# Editing a nanobody against a PTS EIIA domain

A phenylalanine sits in a loop of the target, offering a flat, oily surface at a site that also holds serines and glutamates. The target is a PTS EIIA type-2 domain-containing protein from Bacillaceae, possibly just one domain of it, and the binder is a 125-residue nanobody. The structures and binding effects described here may be plausible, but all are computed and none is measured.

Target: MNNLLNLTQIKLDQNLSSQQEVFELISQIAVDHGIANSKQEVIDGLKHREEESTTGFQDGFAIPHTQTSAITKPGIVVVSSNDGIEWESLDEKPARFFISLLIPEEEVGTTHIKALASLSRMLIHDDKREKLLNAESADTVYETINEALNQ

Starting nanobody: EVQLLESGGGLVQPGGSLRLSCAASGRTSDNSAMGWFRQAPGKGREFVATISWIIGYPYYGDSVKGRFTISRDNSKNTAYLQMNSLRAEDTAVYYCAAASYFTLGKIRESQVDYWGQGTQVTVSS

A model of the two together, with the target as the first chain:
Amino acid sequence: MNNLLNLTQIKLDQNLSSQQEVFELISQIAVDHGIANSKQEVIDGLKHREEESTTGFQDGFAIPHTQTSAITKPGIVVVSSNDGIEWESLDEKPARFFISLLIPEEEVGTTHIKALASLSRMLIHDDKREKLLNAESADTVYETINEALNQ
Amino acid sequence: EVQLLESGGGLVQPGGSLRLSCAASGRTSDNSAMGWFRQAPGKGREFVATISWIIGYPYYGDSVKGRFTISRDNSKNTAYLQMNSLRAEDTAVYYCAAASYFTLGKIRESQVDYWGQGTQVTVSS
Repeated sequence: MNNLLNLTQIKLDQNLSSQQEVFELISQIAVDHGIANSKQEVIDGLKHREEESTTGFQDGFAIPHTQTSAITKPGIVVVSSNDGIEWESLDEKPARFFISLLIPEEEVGTTHIKALASLSRMLIHDDKREKLLNAESADTVYETINEALNQ
Repeated sequence: EVQLLESGGGLVQPGGSLRLSCAASGRTSDNSAMGWFRQAPGKGREFVATISWIIGYPYYGDSVKGRFTISRDNSKNTAYLQMNSLRAEDTAVYYCAAASYFTLGKIRESQVDYWGQGTQVTVSS
């Protein structure tokens, strides 16, 4: 997989208090980096996908993702929150580390499935989750996620 | 279209074991997760287990965790449910289920895209 993430798409330790605020930040970062051309359409896509089935995992992680025409190139946005956010996670704990995958609607084949599989394989390992949660810099997050995507 | 064919149901004594199979056919690229639900007489369907197809990650309902194991064989496009330490309350029709959405958790009943016809499991002396 080509590089979906750069350092400026990673915003750690943000002051967020709701799912809406998380989606707004992810979508703003997407527009600022040319991943998307409409903030509101990305927000709507993330909400719609979340309503179908939770993207919350365990130990504070979630993988909010969407595929919509407002997304003009594939990208990953990473956000972490100082406060836990209600997300219907599998372990019923709040989410605070968000790895968001944004895919154009016209992306054909298996790109989003491969990316979701790679991120999921990373997140099922305790050591990878700990490394991400304890990361003090965007560099560590970038390297950890980029290694998972290139396996 | 995906078609799901269950097998392996039957009568078993308490404490015994049984293995269910669910073979999927059709458009396998639409199957992001497979799993099992069960329905006892007079009750609604209860979630049993899910397996994510691409990475094989299992997730279990609380009533079966530790006793049941879900697995898959990609070469046969088949999911399996190994049921151990069976109890009378496990008696139900077991339905294979498939969803087109990616998930590492349970498939909600309203979000199942394909259902099997069901196989009866009876736990009785």

Numbering runs sequentially along each chain, without an antibody scheme. Each round edits the best design so far, called the parent.

## 1. Y101->K and L104->M

In the binder's CDR3, Y101 grazes target E52, while L104 rests against target F57 and S120. With both edits, the complex is likely looser than with the parent. No reliable pose emerges, so there are no new contacts to explain why, and neither edit is kept.

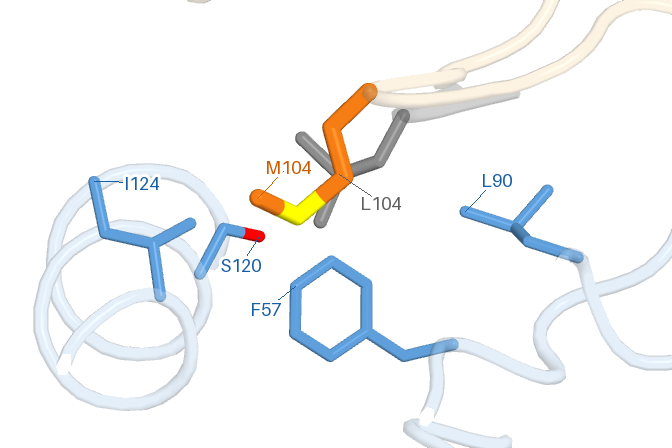
L104->M near target F57, L90, S120 and I124, with the old side chain gray, the new one orange and target residues blue. Here and below, any dashes link polar atoms that lie close in one sampled model; only those that persist from model to model count as bonds in the text.

## 2. Y57->F and L104->Y

Binder Y57, in CDR2, lies against target F57 and I124 and hydrogen-bonds to target Q58. Binder L104 also touches target F57. Together, the edits are predicted to compromise affinity severely, and the binding geometry is uncertain. Removing the Y57 hydroxyl could cost its hydrogen bond, or the new hydroxyl at 104 could fit poorly among oily groups.

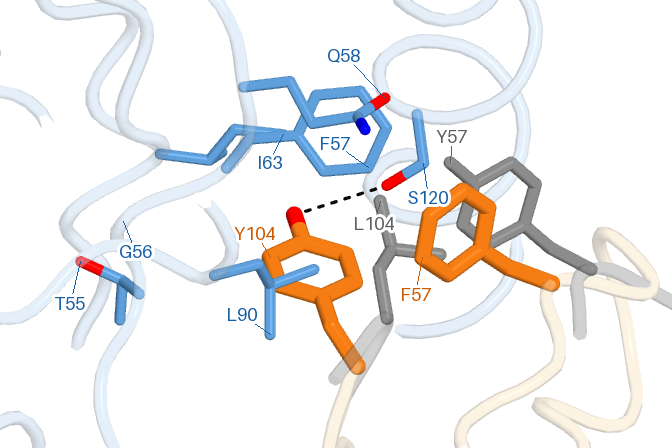
L104->Y and Y57->F near target T55, F57, Q58, I63 and L90.

## 3. L104->W and Q111->K

This round pairs another replacement for L104, beside target F57 and S120, with an edit to CDR3's Q111, which leans on target E52. This binder is predicted to bind far more strongly than the parent, and it takes over.

W104 contacts target T55, F57, I63, L90, S120 and L123, and hydrogen-bonds to the T55 backbone. Binder K111 stays against E52, and binder F102 now reaches target I63. Tryptophan's broad ring and NH donor plausibly suit this mostly oily pocket with its exposed backbone, though the two edits' contributions cannot be separated.

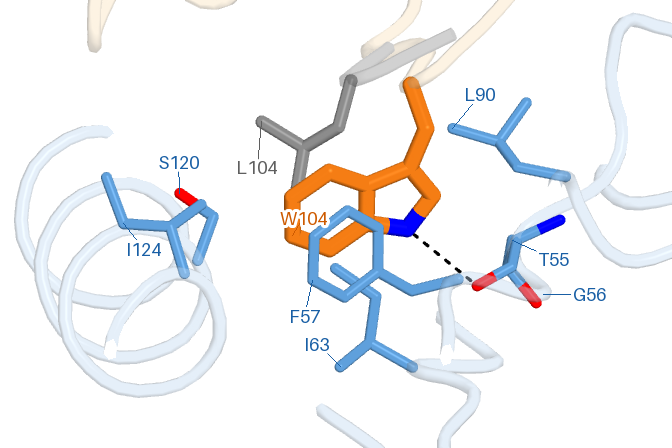
L104->W among target T55, F57, I63, L90, S120 and I124.

## 4. T103->D

Binder T103, in CDR3, hydrogen-bonds to target S53. After T103->D, the binder is expected to show a large loss in affinity relative to the parent. It has no dependable pose. Aspartate may bring an unwelcome charge near the target's E51 and E52, or disturb the loop between binder F102 and W104.

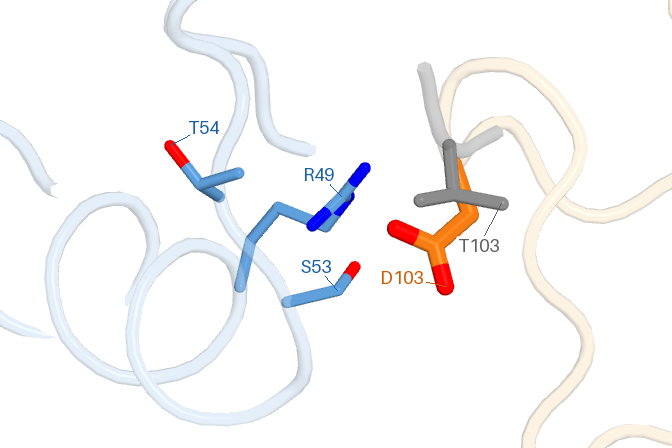
T103->D beside target R49, S53 and T54.

## 5. A99->H

Binder A99, early in CDR3, makes no lasting contact with the target. A99->H is likely beneficial for binding, and this design becomes the parent.

H99 reaches target E52 and S53 and hydrogen-bonds to S53. The binder's F102 backbone also bonds to S53, and its K111 forms a salt bridge with E52, while its Y101 and T103 give up their hold on S53. Histidine appears to span a gap that alanine cannot, offering a polar ring to a polar patch.

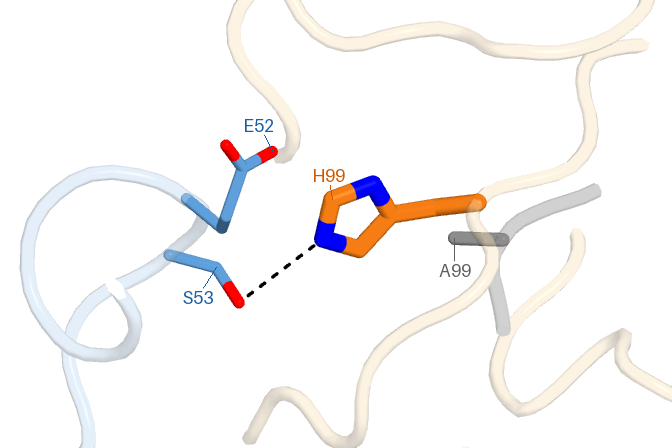
A99->H beside target E52 and S53.

## 6. I55->F and F102->I

Binder I55, in CDR2, sits against target S120 and R121. Binder F102 contacts target I63, L116 and S120, and its backbone hydrogen-bonds to target R49 and S53. The complex bearing both edits is likely much looser than with the parent. No trustworthy pose results. Trading a branched side chain for a ring, and the reverse, could spoil the fit at either position.

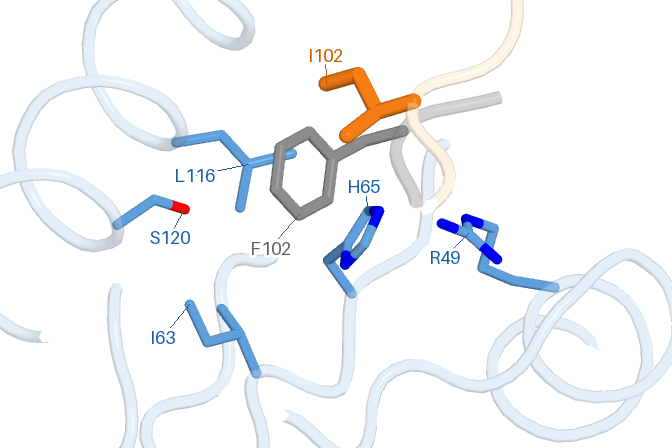
F102->I near target R49, I63, H65, L116 and S120.

## 7. T103->G

In the current parent, binder T103 only brushes target S53 and T54. The edit is predicted to cut affinity sharply.

G103 makes similarly faint contacts. Binder Y57 gains a hydrogen bond to target Q58, but binder H99 loses both its packing and its bond with target S53. Threonine may matter mainly for holding CDR3 in shape, a job that flexible glycine does poorly.

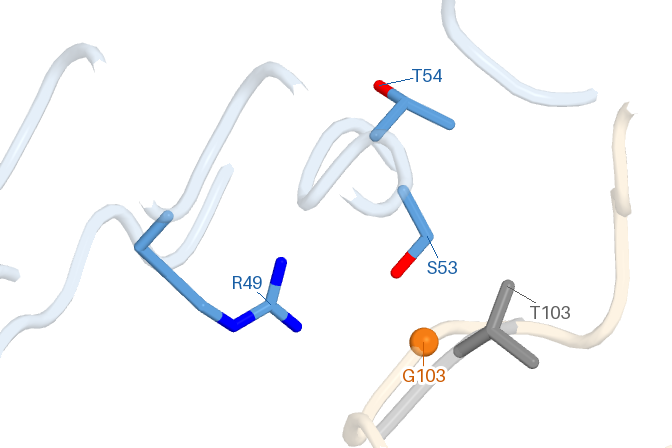
T103->G beside target R49, S53 and T54.

## 8. I54->H and Y59->N

In CDR2, binder I54 covers target L116 and A117, and binder Y59 lies on target L90. With both replaced, the binder is modelled as binding much more weakly than the parent.

H54 touches target I113 instead, and N59 scarcely reaches L90. Binder H99 lets go of target S53, and binder W104 of target L123. Both edits put more polar groups against oily surfaces, a plausible cost that cannot be pinned on either one.

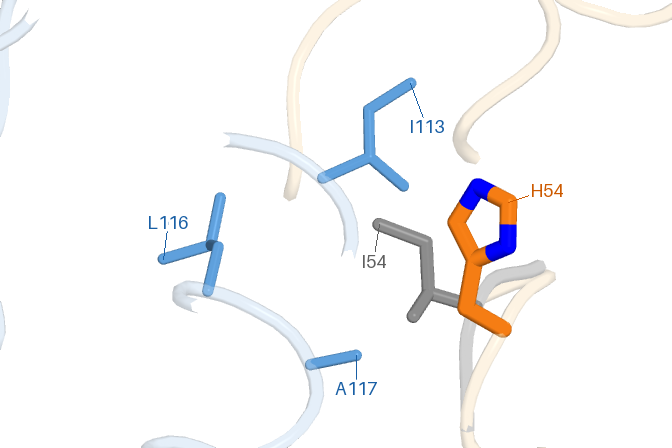
I54->H near target I113, L116 and A117.

## 9. I55->F

Binder I55, against target S120 and R121, now changes on its own. After this edit, a large loss in affinity is expected, again with no settled pose. The ring may be too bulky for this spot on the target's helix. This edit alone could account for round 6, leaving the effect of F102->I unknown.

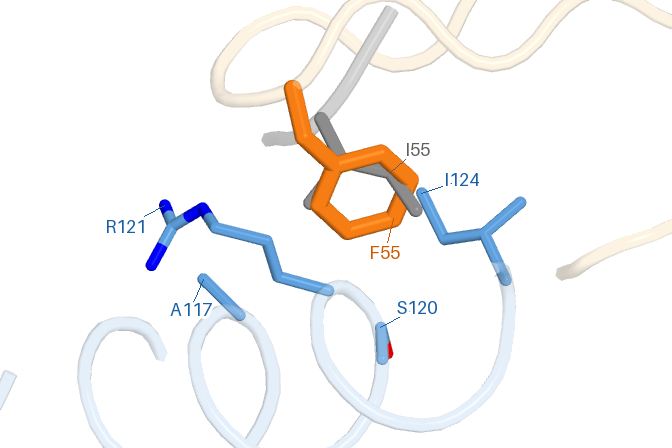
I55->F near target A117, S120, R121 and I124.

## 10. R108->K and S110->D

In CDR3, binder R108 forms a salt bridge with target E88 and hydrogen-bonds to the backbone of target E51. Binder S110 has no regular partner on the target. The pair of edits is likely beneficial for binding, and both carry forward.

K108 keeps the salt bridge but lacks the backbone bond, D110 makes no stable contact, and binder W104 slips off target L90. These contacts do not explain the gain.

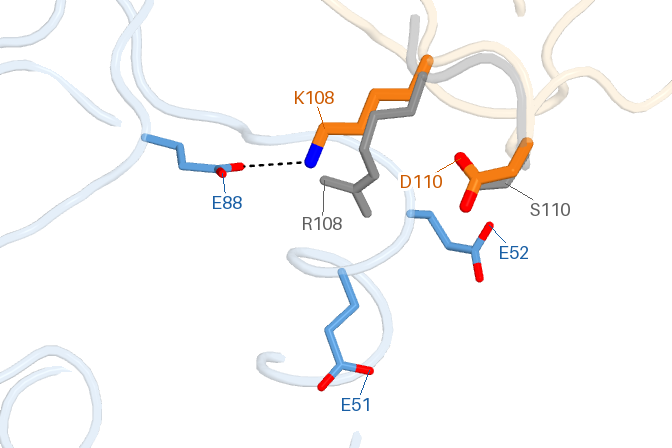
R108->K and S110->D near target E51, E52 and E88.

## 11. T103->G

The glycine edit returns on the new parent, where binder T103 just grazes target S53. The resulting complex is likely far looser than with the parent.

G103 brushes target S53 and T54, and binder H99 again loses its bond to S53. Binder Y57 gains target L90, but binder I54 and I55 lose target L116 and A117, respectively. The repeat supports a structural role for threonine.

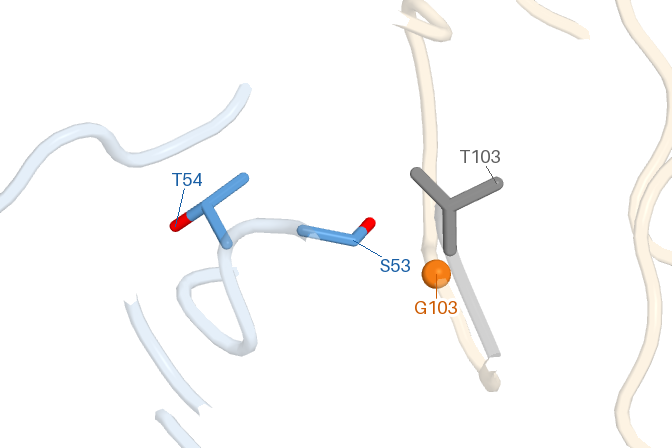
T103->G beside target S53 and T54.

## 12. S52->N

Binder S52, in CDR2, has no consistent contact with the target. The edit is predicted to leave affinity about unchanged, so the parent stays. N52 finds no partner either, which may explain the tolerance, although binder F102 picks up target H65 and binder W104 regains target L90.

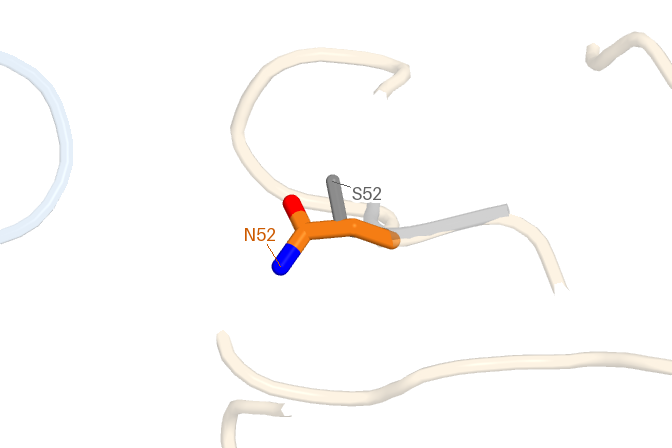
S52->N, with no target residue close enough to draw.

## 13. N31->I

Binder N31, in CDR1, lightly touches target H112, I113 and L116. The isoleucine version is predicted to bind more weakly than the parent.

I31 makes no persistent contact. Binder Y57 gains target L90, but binder D30 leaves target I113 and binder H99 leaves target S53. Asparagine may help position CDR1, and the extra oily surface apparently goes unused.

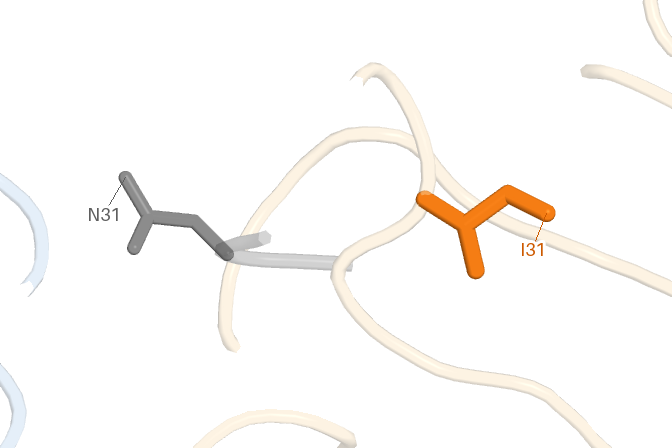
N31->I, with the old binder laid onto the new pose and no target residue close enough to draw.

## 14. S32->K and I54->L

Binder S32, in CDR1, stays largely clear of the target, while binder I54 sits on target L116 and A117. After both edits, the binder is expected to roughly match the parent in affinity, and the parent is retained.

K32 also stays clear. L54 keeps L116 but not A117, and binder D30 loses target I113. Leucine probably preserves enough of isoleucine's oily contact.

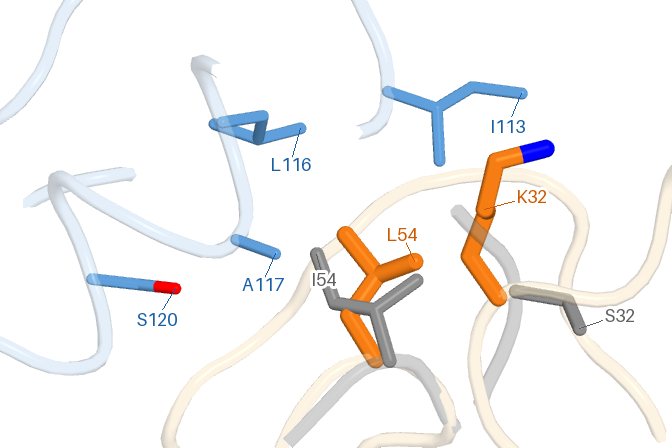
I54->L and S32->K, with target I113, L116, A117 and S120.

## 15. K111->L

Binder K111 lies along target E52 and forms a salt bridge with it. Relative to the parent, K111->L is likely very detrimental to binding.

L111 still touches E52 but cannot pair with its charge. Binder H99 also loses target S53, which bonds to binder T103 instead. Lysine's positive charge seems to matter more than simple contact here.

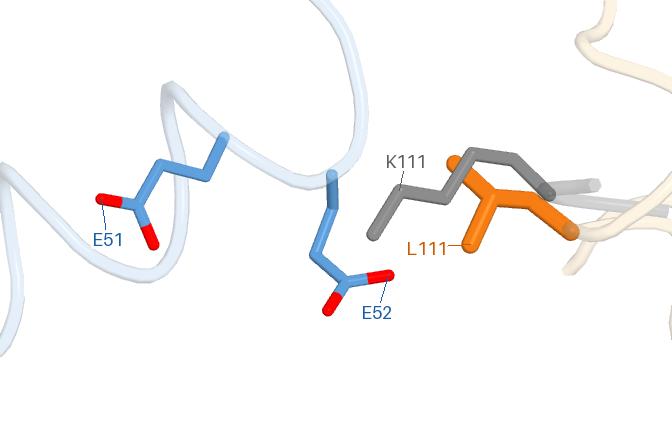
K111->L beside target E51 and E52.

## 16. F102->Y

Binder F102 nestles against target I63, L116 and S120, with backbone hydrogen bonds to target R49 and S53. With tyrosine here, the complex is likely much looser than with the parent.

Y102 only skims R49 and S53. Binder W104 gains target G56 but loses I124, and binder I54 and H99 lose contacts too. The pocket probably has no room or partner for the added hydroxyl.

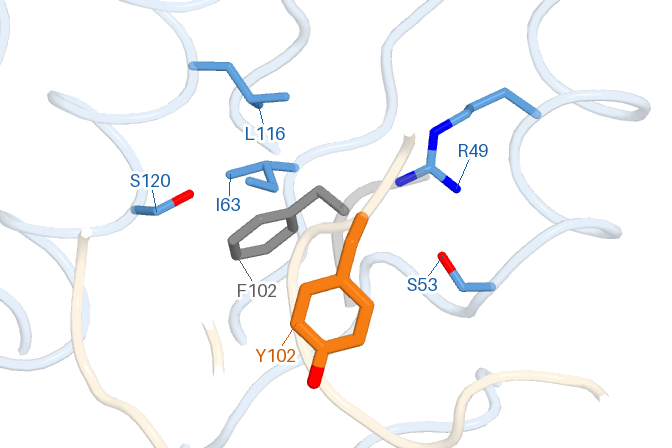
F102->Y near target R49, S53, I63, L116 and S120.

## What this target wants

The best design comes from round 10 and carries A99->H, L104->W, R108->K, S110->D and Q111->K. It is predicted to bind far more strongly than the starting nanobody, with a confidently modelled interface.

Final nanobody: EVQLLESGGGLVQPGGSLRLSCAASGRTSDNSAMGWFRQAPGKGREFVATISWIIGYPYYGDSVKGRFTISRDNSKNTAYLQMNSLRAEDTAVYYCAAHSYFTWGKIKEDKVDYWGQGTQVTVSS

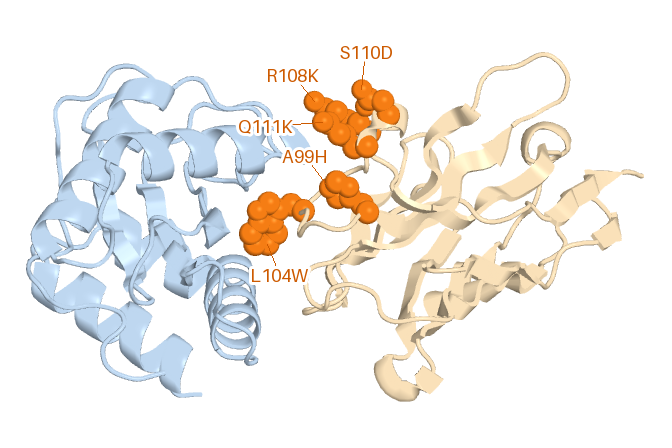
The whole final complex, with the target pale blue, the binder pale orange and side chains that differ from the start as orange spheres.

The predictions favor an aromatic core in the binder's CDR3: phenylalanine at 102 against target I63, L116 and S120, and tryptophan at 104 against target F57 and the T55 backbone. Around it, they favor histidine at 99 to bond with target S53, and positive charges at 108 and 111 facing target E88 and E52. Threonine at 103 seems to support the loop despite touching little.

In the binder's CDR2, branched oily side chains at 54 and 55 suit the target's helix around A117. The tyrosines at 57 and 59 cover target F57, I124 and L90, though neither is tested alone.

The predictions argue against phenylalanine at binder position 55, tyrosine at 102, glycine or aspartate at 103, and aliphatic replacements for N31 or K111. They also warn against edits, even distant ones, that break the bond between binder H99 and target S53, since every design seen to lose it is predicted to bind more weakly.